A site that mixes greasy side chains, charged groups and exposed backbone asks a binder to cover nonpolar surface while finding partners for the polar groups it takes away from water. The target here, a Cupin 2 conserved barrel domain-containing protein from the Terrabacteria group, presents such a site across its strands and neighbouring loops. The binder is a 115-residue nanobody, and residues are numbered sequentially along each chain. All structures and effects are computed predictions, none confirmed by experiment.

The target sequence is: MIAEQFFMSAATQKVIEPVIKDENLHYMHMVLPQGEGLPVHRTNATVYMTVVSGILTLQLADETPIRVETKTVLKIPFDVKMDARNEGSEILELFVVKAPAPKA

The starting nanobody, which serves as the first template, is: EVQLVESGGGLVQTGDSLRLSCAASGSIDGFDAMAWFRQAPGKQRELVARVFTGNRTQYADFAKVRFTISRDTAKQTVYLQMSSLRPEDTAVYYCAVESYIEDYWGQGTQVTVSS

The first round puts leucine in place of Glu98 and phenylalanine in place of Tyr100, both in CDR3, and is predicted to impair binding severely. In the template, binder Glu98 forms a salt bridge with target Lys21, while Tyr100 lies against the target's Met28, Met30, Leu38, His41, Val96 and Lys98 and hydrogen-bonds to that lysine through its backbone. The variant cannot be placed reliably on the target. A charge and a hydroxyl disappear together, so their costs cannot be separated.

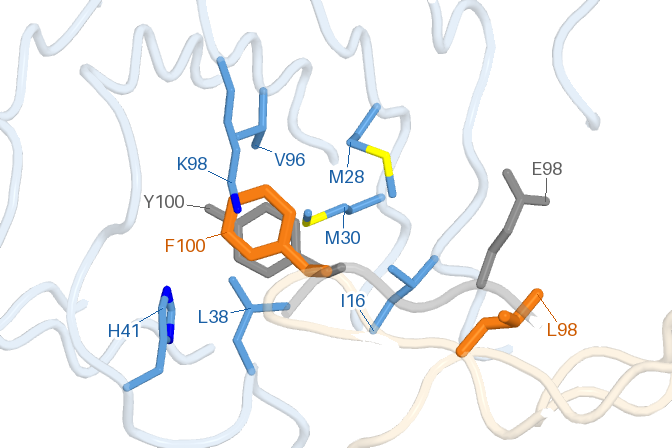
Phenylalanine in place of Tyr100 and leucine in place of Glu98, with old side chains gray, new ones orange, and target residues, including Met28, Met30 and His41, blue. These views use one predicted model apiece and draw its polar contacts as dashes; a bond that most other predictions lack is treated as absent in the text.

Glycine in place of Arg50 in CDR2, again with phenylalanine in place of Tyr100, is expected to impair binding greatly. Arg50 rests against target Pro18, and glycine leaves no side chain to do so, while phenylalanine keeps the ring of Tyr100 without its polar tip. No dependable complex emerges, and either loss could be responsible.

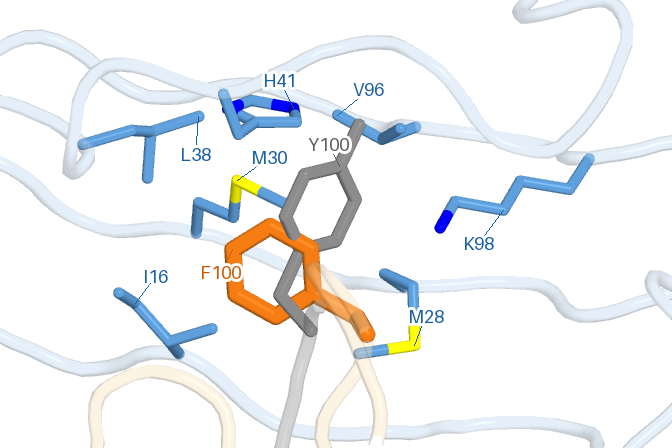
Phenylalanine in place of Tyr100, among target Met28, Met30, Leu38, His41 and Val96.

With serine in place of both Asp29 and Ala33 in CDR1, binding is predicted to improve. Neither position holds a lasting contact with the target before or after. Elsewhere, binder Gln58 gains a hydrogen bond to the backbone of target Pro18, although binder Arg50 comes near the like charge of target Lys21. The benefit may be indirect, through the seating of the loops, and cannot be assigned to either serine. This variant becomes the template.

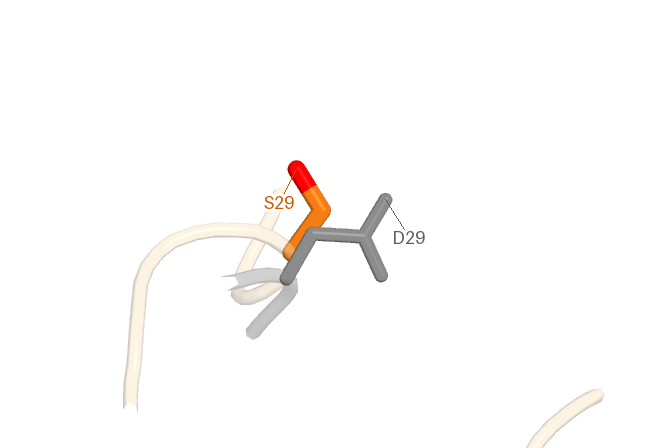
Serine in place of Asp29, with no target residue near enough to be drawn.

Tyrosine in place of Gly54 in CDR2 is predicted to impair binding. The glycine has no steady partner, and the new ring only grazes target Lys14 and Val15. So little contact may not repay the backbone freedom that a loop gives up with glycine. The template is unchanged.

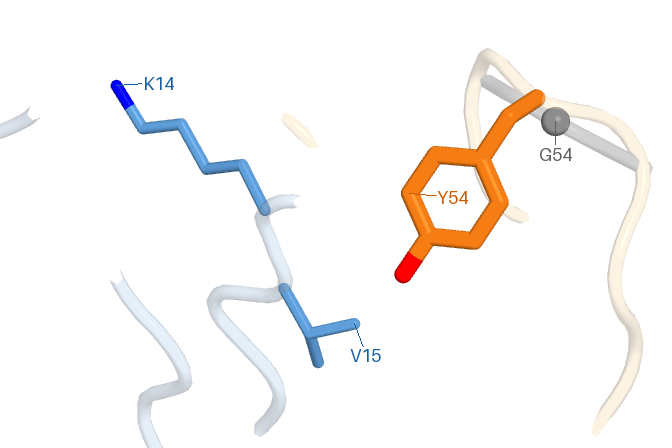
Tyrosine in place of Gly54, beside target Lys14 and Val15.

The next round sets serine in place of Tyr100, which sharply impairs predicted binding. Serine retains a hydroxyl but is far too short to span the target surface from Met28 and Met30 to His41 and Val96, and the nanobody no longer finds a well-defined position. Because this mutation stands alone, it suggests that the large aromatic side chain anchors the interface.

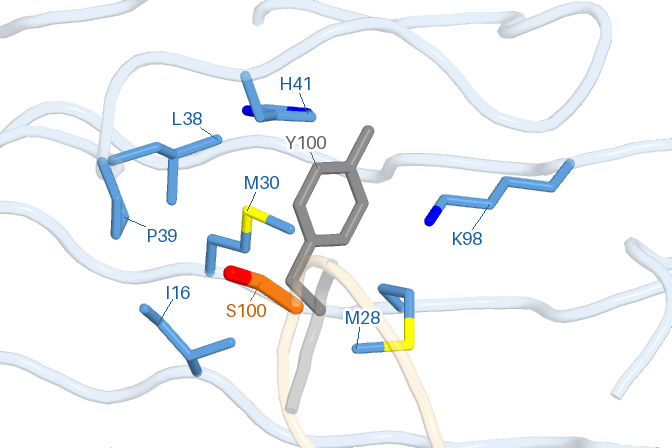
Serine in place of Tyr100, with target Met28, Met30, Leu38, Pro39 and His41.

Valine in place of Asp32 in CDR1 and tyrosine in place of Asp103 in CDR3 are together predicted to impair binding strongly. In the template, Asp32 sits against target Ile16 and Asp103 pairs with the charge of target Lys21. Valine might seem a natural neighbour for isoleucine, yet the modelled complex becomes uncertain. Loss of the salt bridge is a plausible cause, though the pair does not isolate it.

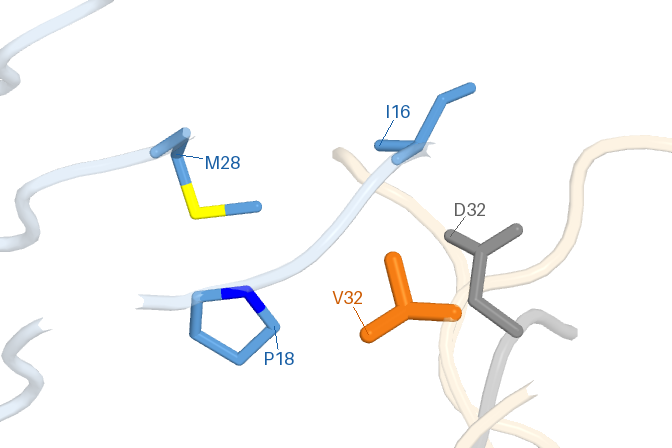
Valine in place of Asp32, near target Ile16, Pro18 and Met28.

Glycine in place of Ser99 in CDR3 is predicted to improve binding. The serine makes no steady contact and the glycine merely brushes target Lys21, but the nanobody shifts on the target. Binder Asp32 leaves target Ile16 for Pro18 and a salt bridge with Lys21, binder Arg50 hydrogen-bonds to the backbone of that lysine, and framework Gln44 lets go of target Glu23. Added flexibility beside Tyr100 may permit this arrangement. The mutation is carried forward.

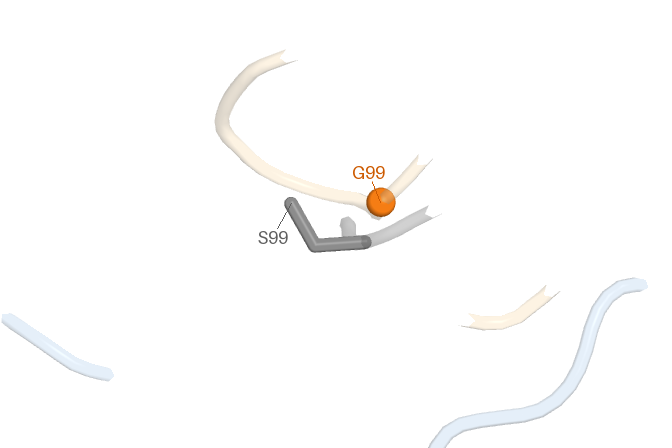
Glycine in place of Ser99, with no target residue within drawing distance.

On this new template, tyrosine in place of Gly54 is expected to impair binding severely. Where glycine had no partner, the tyrosine hydrogen-bonds to the backbone of target Pro18. Binder Arg56 loses its own bond to that backbone and comes to lie against target Phe6. The tyrosine thus appears to displace an existing interaction, perhaps a better one, and it is not kept.

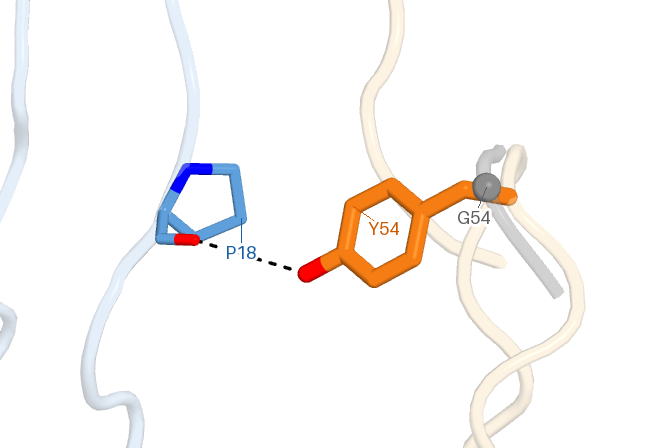
Tyrosine in place of Gly54, next to target Pro18.

Putting glycine in place of Arg56 in CDR2 greatly impairs computed binding. In this template the arginine hydrogen-bonds to the backbone of target Pro18 and Val19, a task suited to a long side chain rich in donors. Without it no reliable placement is found, probably because those bonds are lost or the loop becomes too mobile.

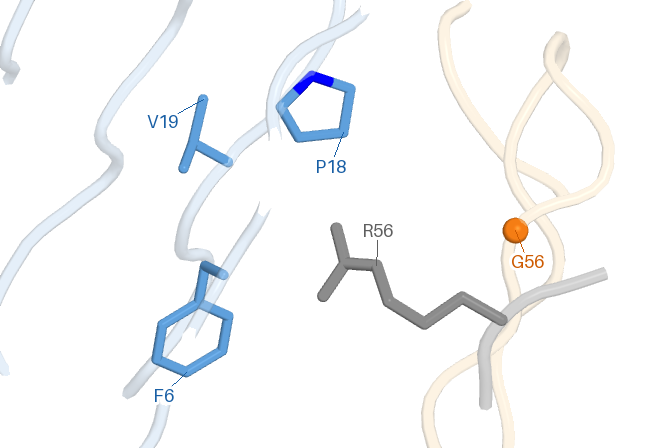
Glycine in place of Arg56, with target Phe6, Pro18 and Val19.

Threonine in place of Ser33 in CDR1, combined with methionine in place of Ile101 in CDR3, is predicted to impair binding heavily. Ser33 only skims target Lys21, whereas Ile101 leans on target Pro39 and His41. Both mutations preserve general character, but one adds a branch and the other trades a branched side chain for a longer, flexible one. Shape may matter at either position; the resulting structure is too uncertain to say which.

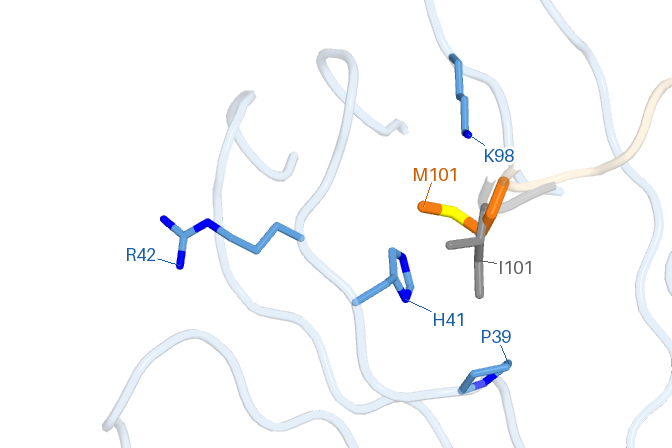
Methionine in place of Ile101, beside target Pro39, His41, Arg42 and Lys98.

When tyrosine stands in place of Arg56 and methionine in place of Tyr100, predicted binding is severely impaired. The arginine bonds to the target backbone at Pro18 and Val19, and Tyr100 in this template covers target Met28, Met30, Val96 and Lys98. Tyrosine offers fewer donors than arginine, and methionine, though hydrophobic, lacks a flat ring. Either could explain why no trustworthy complex forms.

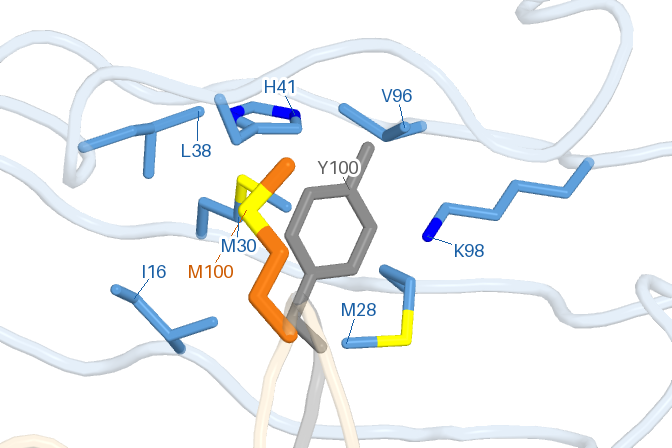
Methionine in place of Tyr100, among target Met28, Met30, Val96 and Lys98.

Another round pairs tryptophan in place of Phe52 in CDR2 with asparagine in place of Tyr100, and is predicted to impair binding greatly. Phe52 lies against target Pro18 and Lys21, where a larger ring may not fit, and asparagine brings a small polar amide to the target's methionine-rich patch. The variant has no settled position. This echoes the result for serine at position 100, so tryptophan itself cannot be judged.

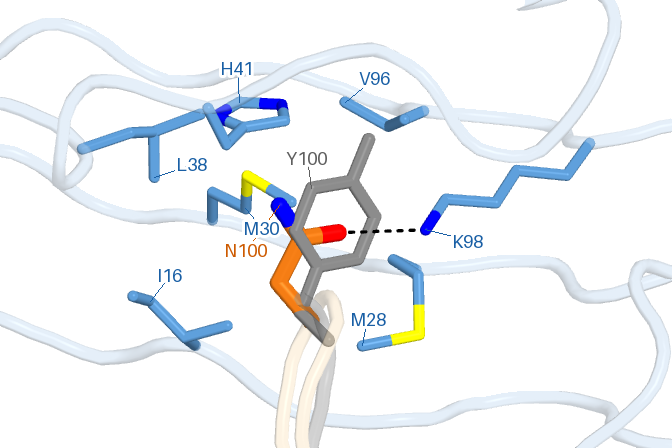
Asparagine in place of Tyr100, with target Met28, Met30, His41 and Val96.

Tyrosine in place of Gly54 together with proline in place of Thr57, both in CDR2, is predicted to improve binding. Neither original residue has a steady contact, nor does the proline, but the nanobody shifts. Tyr54 now lies across target Ala11, Gln13 and Val15 and hydrogen-bonds through its backbone to target Ser9. Binder Asp32 exchanges its contacts with target Pro18 and Lys21 for a hydrogen bond to the backbone of Ile16. Binder Ser33 and Phe52 gain contact with target Pro18 and Glu17 respectively, while binder Arg50 releases the backbone of target Lys21.

Since the tyrosine alone is unfavourable on the same template, the proline makes the difference, possibly by restricting the loop to a shape that gives the ring a surface to cover. Proline alone is untested. Both mutations enter the template.

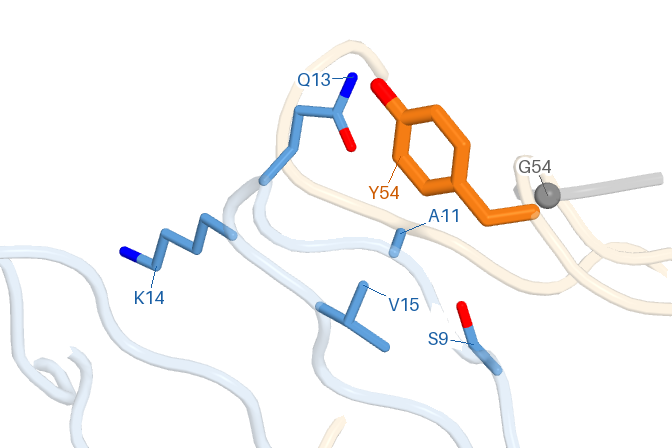
Tyrosine in place of Gly54, with the old binder laid onto the new pose, near target Ser9, Ala11, Gln13, Lys14 and Val15.

Phenylalanine in place of Asp32 and tyrosine in place of Glu98 are expected to impair binding sharply. In the template, Asp32 hydrogen-bonds to the backbone of target Ile16, and Glu98 forms its salt bridge with target Lys21. Bulky, neutral rings are poor substitutes for carboxylates in such roles, which may be why the complex is no longer well defined, although the share of each mutation is unknown.

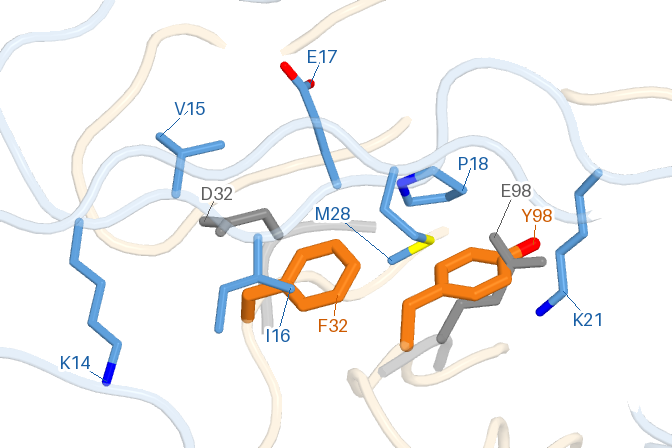
Phenylalanine in place of Asp32 and tyrosine in place of Glu98, with target Ile16, Glu17, Pro18 and Lys21.

With leucine in place of Asn55 in CDR2, predicted binding is impaired. The asparagine touches target Ser9 and hydrogen-bonds to target Glu17 and the backbone of Phe7. Leucine, similar in size, rests on target Phe7, Met8 and Ser9 but makes none of those bonds. Nearby, binder Tyr54 trades its bond with target Ser9 for one with Gln13, and binder Asp32 replaces Phe52 against target Glu17. Nonpolar contact apparently does not compensate for the amide, and Asn55 stays.

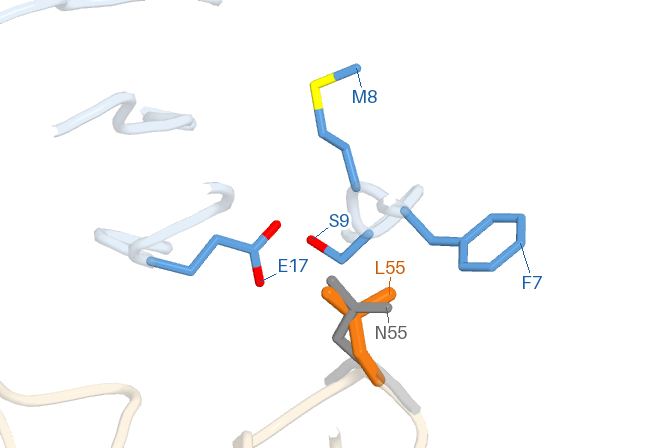
Leucine in place of Asn55, beside target Phe7, Met8, Ser9 and Glu17.

Lysine in place of Asp32 with phenylalanine in place of Tyr100 is predicted to impair binding severely. The former reverses the charge of a residue bonded to the backbone of target Ile16, and the latter strips the hydroxyl from the ring lying on target Met28, Met30 and His41. The variant cannot be positioned with confidence. Every design with Phe100 fares this way, which hints that the hydroxyl matters, but each also carries another mutation.

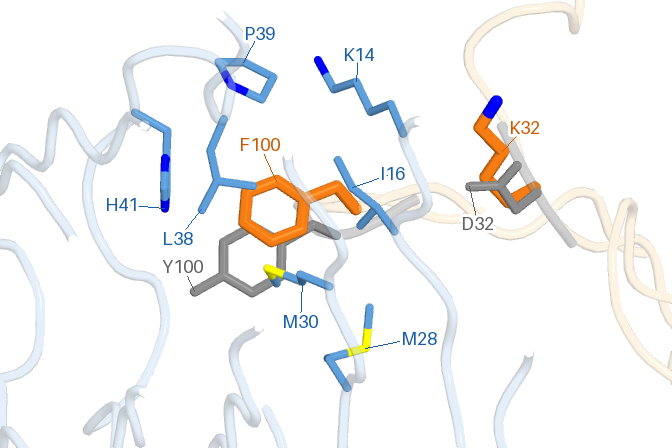
Phenylalanine in place of Tyr100 and lysine in place of Asp32, with target Lys14, Ile16, Met28, Met30 and His41.

The best design overall has serine in place of Asp29 and Ala33, tyrosine in place of Gly54, proline in place of Thr57 and glycine in place of Ser99. Together these are predicted to improve binding greatly over the start, with a confidently modelled interface.

Its sequence is: EVQLVESGGGLVQTGDSLRLSCAASGSISGFDSMAWFRQAPGKQRELVARVFTYNRPQYADFAKVRFTISRDTAKQTVYLQMSSLRPEDTAVYYCAVEGYIEDYWGQGTQVTVSS

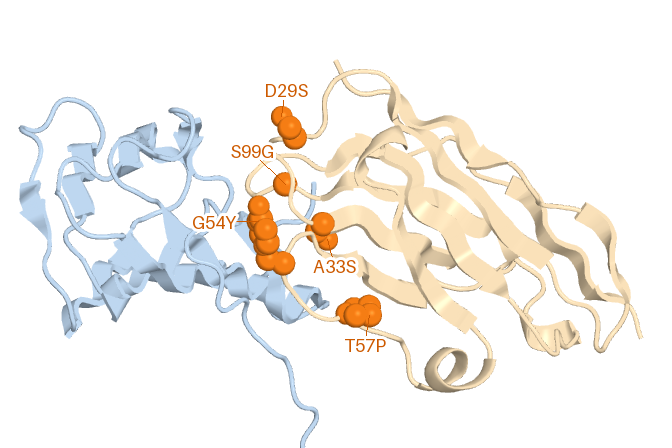
The whole final complex, with the target pale blue, the binder pale orange and the side chains that differ from the start as orange spheres.

Against this target, the predictions favour a large aromatic residue at binder position 100, with tyrosine the best of those tried, covering the patch around target Met28, Met30 and Val96, and with binder Ile101 beside target His41. They favour designs that keep acidic residues at binder positions 98 and 103 facing target Lys21, and aspartate at 32 by target Ile16, although the evidence for these and for Ile101 comes only from paired mutations. In CDR2, the preferred design sets Phe52 on target Glu17 and Pro18 and offers the amides of Asn55 and Gln58 to the target backbone. It also retains Arg56, which ends up against target Phe7.

Loop shape appears to count as well, since the predictions favour glycine at binder position 99, the serine pair at 29 and 33, and tyrosine at 54 only when proline occupies 57. They argue against shrinking Tyr100, cutting Arg56 back to glycine, and exchanging the binder's hydrogen-bonding or salt-bridging side chains for hydrophobic bulk.